The starting design was a 72-residue minibinder that laid two helices against a DUF4878 domain-containing protein from Acidithiobacillus. Everything said here about structures and binding was computed, and none of it was measured.

The target sequence: MSKSFHWTAMMFMVLSMAGCASADHQSSPKAVATAYMRDVLHDKARSAIELTHGYAMATPKGQAELRHDADRREKRVAHKVAHDLSKDGGITKTTVDKVEKMGKNTAVTISITTGNGKVSKVVVFTSRHHGKWYCDYIL

The starting binder: GKERKKALKKILKAIQKSIAAAYIALKATKKLNKENGSEALKQLIKDLIKILDALFAAKYTTEYLIWATDDD

In silico complex, binder last:
Amino acid sequence: MSKSFHWTAMMFMVLSMAGCASADHQSSPKAVATAYMRDVLHDKARSAIELTHGYAMATPKGQAELRHDADRREKRVAHKVAHDLSKDGGITKTTVDKVEKMGKNTAVTISITTGNGKVSKVVVFTSRHHGKWYCDYIL
Amino acid sequence: GKERKKALKKILKAIQKSIAAAYIALKATKKLNKENGSEALKQLIKDLIKILDALFAAKYTTEYLIWATDDD
């Protein structure tokens, strides 16, 4: 019911990796979760998807399909996300509220504050694979 | 083929819904344990964390099957 579920569903389809910045952004759960949310909120679907474990584990063909899907969905979803954020006055603050280790995963809770004072929360599930942190799921 | 890939994507969506449900249950259980703790609640927290670990493992396997198998 919350806006975070609607955002999460749309954002789940929109992920990609930033080049040099993504290497620095995969050093910790907080870093990767923050980078992922920044990319999604600034309509950088390709960069966001490259921070995910699903992308890293995909075959070269699968990665190409994910990038293509991200580009198409960025064009479509970015318009709606930008519109909804504009109606709320844009993003004024992004805060990491909590970092909670839960077995093999680490949940990073992020609050997004918009210009109308509204606060939306998302939970980014992260995990470490081959020395890098990835975003595995967003709630 | 395409039908297999579709079926795997439906499985992935179901796993993701299960992750969401398990996380909600975990947070609610932690809240109850904080308010009025018990050994049963502590065990439930441990079990829910194991469930989440297993669901993420299943998610990774399903994702692998979607992408790696189609290249074979």

The binder's first helix lay on the target's strands, with Q16 and I19 against target Y137, and Y23 on a hydrophobic patch formed by target M102, V123, F125 and L139. Binder K5 and K30 formed salt bridges with target E65 and E100, respectively. The second helix ran from the target's G103–K104 loop, met by binder D53, across the strands under binder F56 and Y60, to a helical region where binder W67 rested. Each trial swapped binder residues in the parent sequence, meaning the best design up to that point.

Trial 1 made the swap L26W in the first helix, where the leucine had packed against target M102. The variant outperformed the starting design in silico and became the parent sequence. Tryptophan kept that contact and also reached target E100, while binder L52 settled onto M102. The broad indole ring probably covered more of this strand.

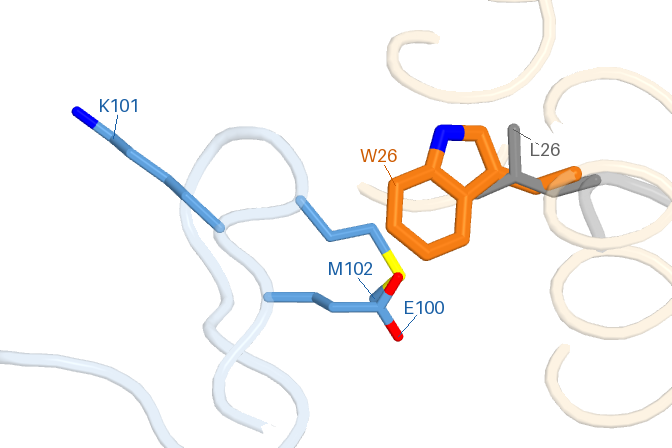
L26W is shown beside target E100, K101 and M102, with the old side chain in gray, the new one in orange and target residues in blue. Each close-up shows one of several predicted models, with close polar atoms joined by dashes; the text counts only contacts that most of the models share.

Trial 2 combined I19L and D53R. The isoleucine had rested on target Y137, and the aspartate had packed against target K104 and hydrogen-bonded to its backbone. The pair was computed to be unfavorable and was dropped. Neither new residue held a steady contact. Arginine cannot accept a backbone hydrogen bond as aspartate can, and it brings positive charge toward a lysine, but the loss at position 19 may also have mattered.

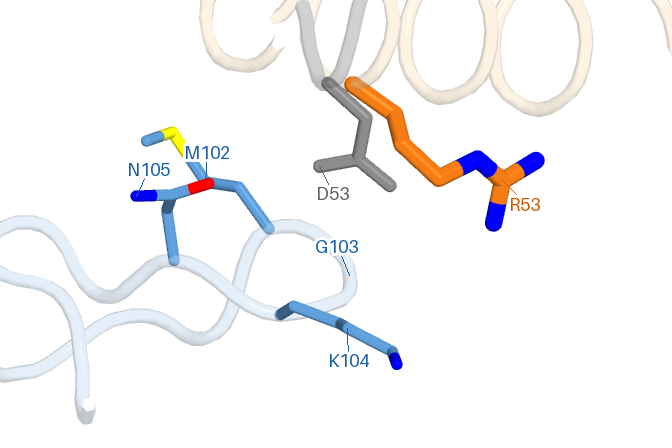
D53R is shown with target M102, G103, K104 and N105.

Trial 3 reversed a charge in the second helix with K42E, at a lysine that had no steady contact with the target. The computed result was essentially unchanged, and the parent sequence stayed. Glutamate likewise found no partner, as expected for a position away from the interface.

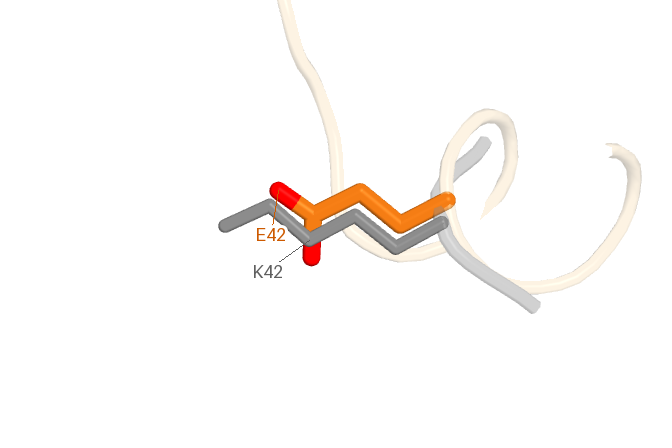
K42E is shown, with no target residue near enough to be drawn.

In trial 4, F56G accompanied Y60K. The phenylalanine had lain against target N105, F125, D136 and Y137, while the tyrosine had packed on target H53 and D136 and hydrogen-bonded to S127 and D136. This variant underperformed by a wide margin in silico and was discarded. Glycine made no steady contact, and lysine retained only target H53. Removing both rings probably hollowed out the interface, and glycine also tends to destabilize helices, though the swaps could not be judged separately.

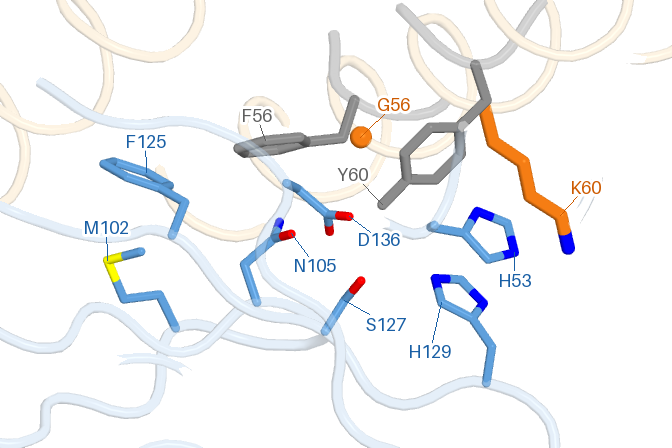
F56G and Y60K are shown with target H53, N105, F125, S127 and D136 among the surrounding residues.

Trial 5 paired K42E with K59I in the second helix. Binder K42 had no steady partner, whereas K59 had hydrogen-bonded to the backbone of target D136. The combination was computed to be favorable, and both swaps were carried forward. Neither new side chain touched the target steadily, but binder K9 gained a salt bridge to target E65, binder E63 packed on target G54, and binder Q16 lost its hydrogen bond to target Y137. Since K42E alone had been neutral, K59I was the likelier cause, perhaps through a small shift in how the binder sat.

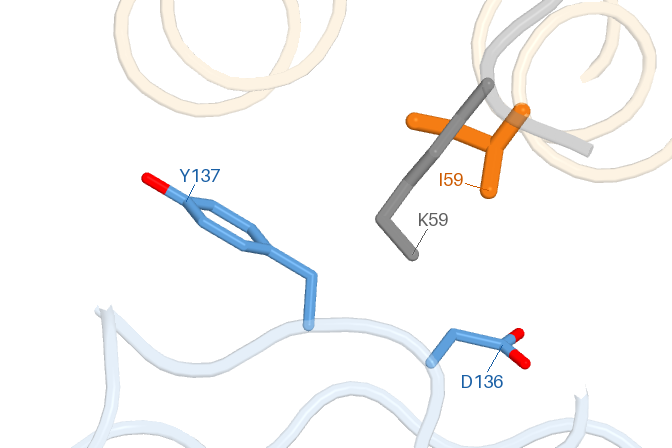
K59I is shown next to target D136 and Y137.

Trial 6 introduced A20I where the first helix's alanine had touched target L139. It underperformed the parent sequence in silico and was not kept. Isoleucine reached both Y137 and L139 on the target, while binder I19 moved from target Y137 to F125. The branched side chain may have crowded its neighbor, so that added contact did not mean a better fit.

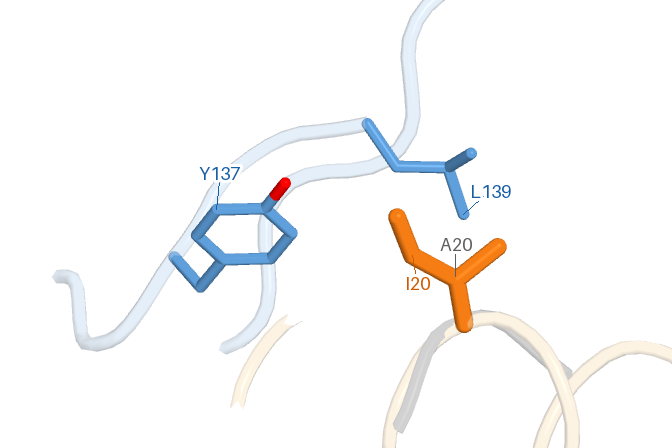
A20I is shown against target Y137 and L139.

Trial 7 joined L52M to A68Q. The leucine had packed on target M102, and the alanine, in the loop after the second helix, had only grazed target M57, A58 and T59. The prediction hardly moved, leaving the parent sequence in place. Methionine preserved the M102 contact, glutamine packed on M57, and binder D70 gained a hydrogen bond to target T59. Both positions appeared tolerant, unless the effects cancelled.

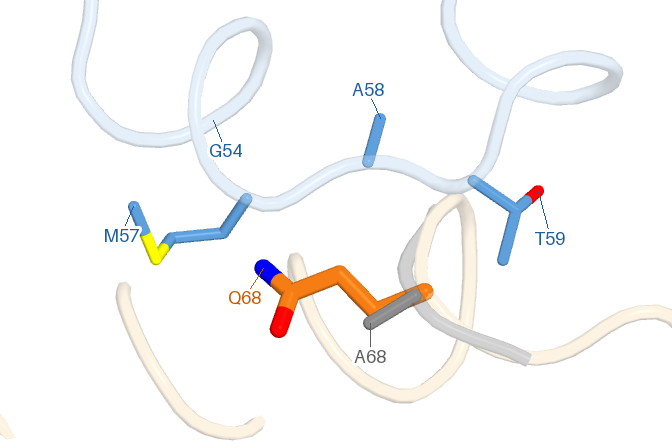
A68Q is shown near target G54, M57, A58 and T59.

The swaps in trial 8 were A20V, at the alanine touching target L139, and D53L, at the aspartate bonded to the backbone of target K104. Together they were computed to be strongly unfavorable, and neither was retained. Valine packed on target Y137 and L139, but leucine merely brushed the target's loop, and binder Y60 lost its hydrogen bonds to target S127 and D136. Crowding at position 20 and the missing polar anchor at 53 were both plausible causes.

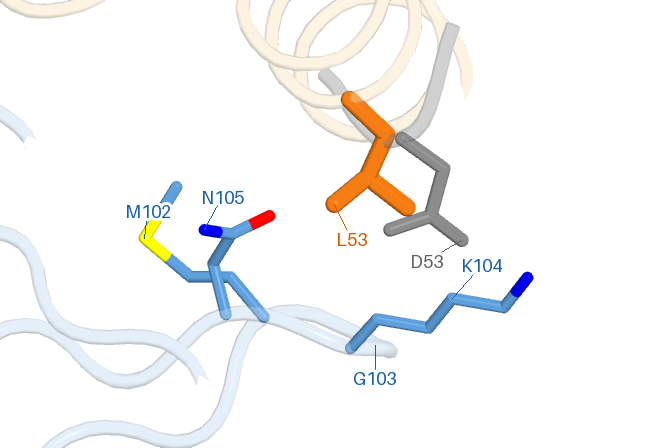
D53L is shown alongside target M102, G103, K104 and N105.

Trial 9 made F56M and Y64L in the second helix. The phenylalanine had packed on target N105, F125 and D136, and the tyrosine had lacked a steady contact. In silico the variant underperformed severely, so it was set aside. Methionine touched the same residues as well as target Y137, while leucine scarcely reached target M57. Binder A20 lost target L139, and binder Y60 lost its bond to target S127. A flexible chain may have been a poor substitute for a flat ring, although Y64L could have contributed.

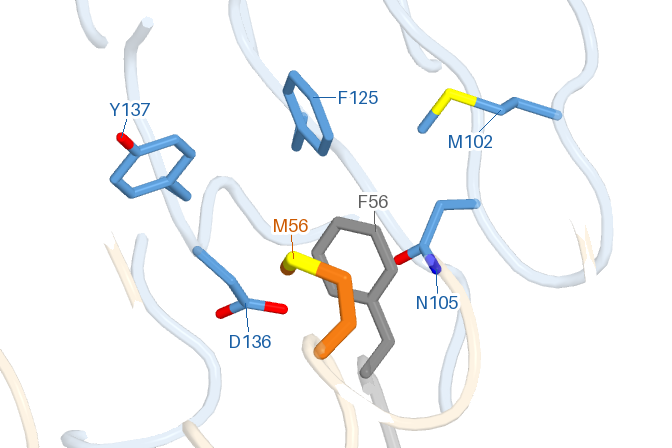
F56M is shown among target M102, N105, F125, D136 and Y137.

Trial 10 restored two starting residues with W26L and E42K. The tryptophan had covered target E100 and M102, and the glutamate had no steady contact. The variant was computed to be about level with the parent sequence, which was kept. Leucine touched only M102, lysine remained unengaged, and binder K27 lost a salt bridge to target E100. Tryptophan's earlier advantage thus seemed to depend on the rest of the sequence, for reasons the contacts did not reveal.

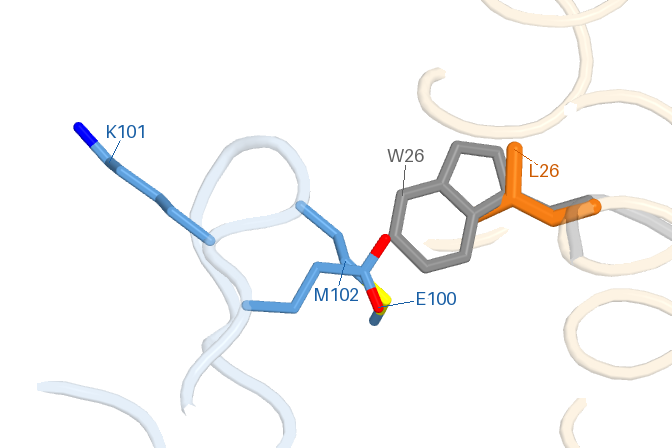
W26L is shown with target E100, K101 and M102.

Trial 11 applied D53L alone, replacing the aspartate that packed against target K104 and bonded to its backbone. The swap was computed to be highly unfavorable and was rejected. Leucine packed on target N105 instead, and farther along the helix binder Y60 and E63 lost target H53 and G54, respectively. This swap could by itself account for the outcome of trial 8. Like arginine, leucine offered no acceptor to the loop's backbone, which suggested that the aspartate's hydrogen bond helped position the second helix.

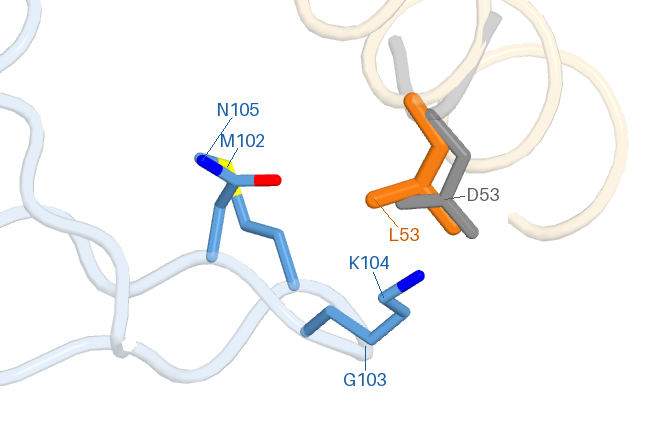
D53L is shown at target residues M102 through N105.

In trial 12, Q16M replaced a first-helix glutamine that had rested on target Y137. The variant underperformed in silico, and glutamine stayed. Methionine made the same contact, while binder K9 lost its salt bridge to target E65. A polar amide may have suited this spot better, but the local contacts gave no clear explanation.

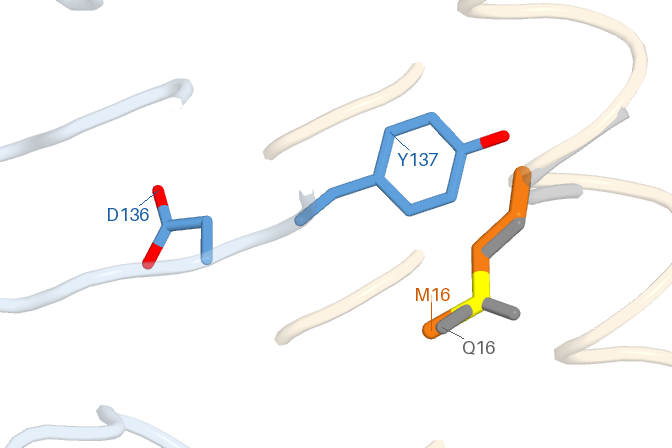
Q16M is shown beside target D136 and Y137.

Trial 13 tested E63R in the second helix, where the glutamate had hydrogen-bonded to target H53 and packed on G54. The computed effect was sharply unfavorable, so the parent sequence stood. Arginine gave up both contacts and bonded to the backbone of target D136, and the salt bridge from binder K9 to target E65 disappeared. The longer, oppositely charged side chain probably fitted poorly beside the histidine, and its new bond did not compensate.

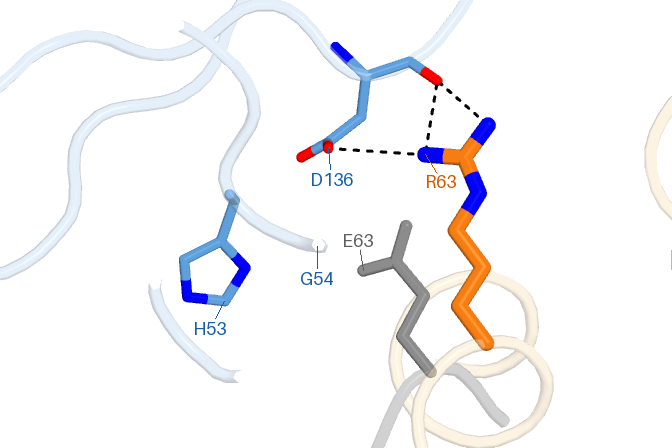
E63R is shown with target H53, G54 and D136.

Trial 14 made the single swap F56N, at the ring lying on target N105, F125 and D136. It underperformed heavily in silico and went no further. Asparagine packed against and hydrogen-bonded to N105 but lost F125 and D136. Taken with the glycine and methionine variants, this suggested that the site needed a broad, rigid, nonpolar surface that a hydrogen bond could not replace.

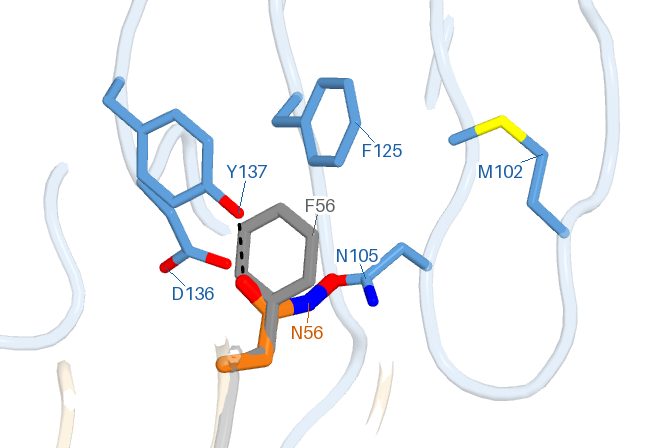
F56N is shown facing target M102, N105, F125, D136 and Y137.

Trial 15 exchanged isomers with I59L, at an isoleucine that had no steady target contact. Leucine outperformed it in silico, giving a new parent sequence. The new side chain packed on target D136 and binder E63 gained target M57, although binder W67 lost target A58. Leucine branches farther from the backbone and suits helices better than isoleucine, which may have let it reach the target without disturbing the helix.

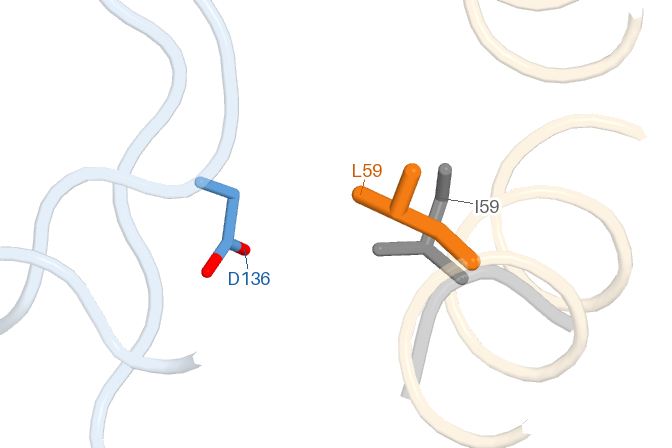
I59L is shown next to target D136.

Trial 16 made Y60H. The tyrosine had packed on target H53, H129 and D136 and hydrogen-bonded to S127 and D136. The swap was computed to be roughly neutral and was not adopted. Histidine still packed on target H53 and D136, without the hydrogen bonds or the H129 contact. Those bonds therefore seemed dispensable, at least while a ring occupied the site.

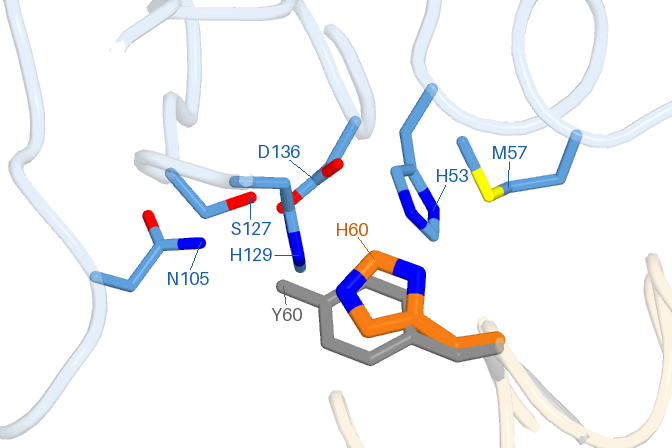
Y60H is shown among target H53, M57, N105, S127, H129 and D136.

Trial 17 introduced A68G at the loop alanine that lightly touched target M57, A58 and T59. It made no appreciable difference in silico, and alanine remained. Glycine skimmed the same residues, binder D70 gained a hydrogen bond to target T59, and binder Y64 lost target M57. As with glutamine, this peripheral position seemed to ask little of its side chain.

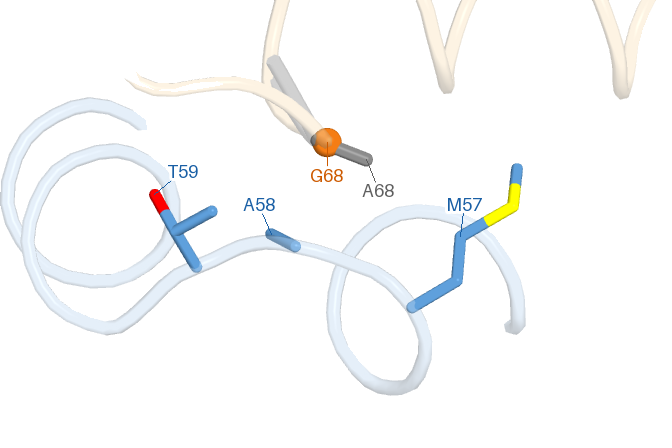
A68G is shown near target M57, A58 and T59.

The best design overall came from trial 15 and differed from the start by L26W, K42E and K59L. It far outperformed the starting design in silico, and its interface was predicted with confidence.

The final binder: GKERKKALKKILKAIQKSIAAAYIAWKATKKLNKENGSEALEQLIKDLIKILDALFAALYTTEYLIWATDDD

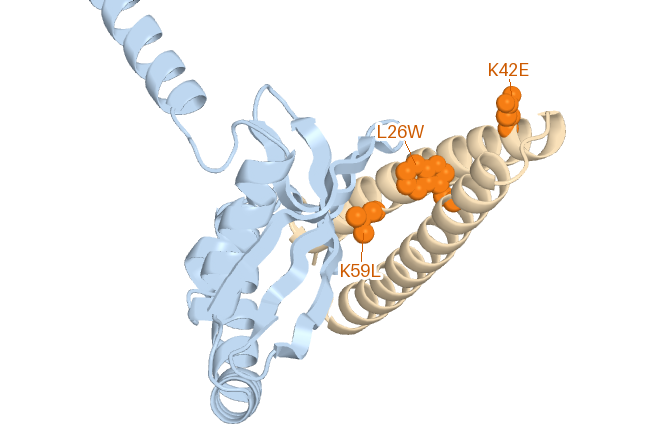
The final complex is shown with the target in pale blue, the binder in pale orange and the side chains that differ from the start as orange spheres.

Against this target, the predictions favored a binder whose second helix carried aspartate at 53 for the backbone of target K104, phenylalanine at 56 over target F125, and glutamate at 63 near target H53 and M57. Leucine was preferred at binder position 59, against target D136, and either tyrosine or histidine served at 60. On the first helix, they favored glutamine at 16 and a small alanine at 20. Tryptophan at 26 helped initially, though leucine later did about as well, and positions 42 and 68 appeared permissive. Binder Y23 on the hydrophobic patch, W67 on the target's helical region and the lysines facing target E65, D69 and E100 also formed part of the modelled interface, but were never varied.

The predictions argued most strongly against losing the ring at binder position 56, putting leucine at 53 or putting arginine at 63. They also disfavored branched bulk at 20 and methionine at 16. Added contacts were an unreliable guide, and side chains whose shape and polarity matched their own patch of the target generally fared best.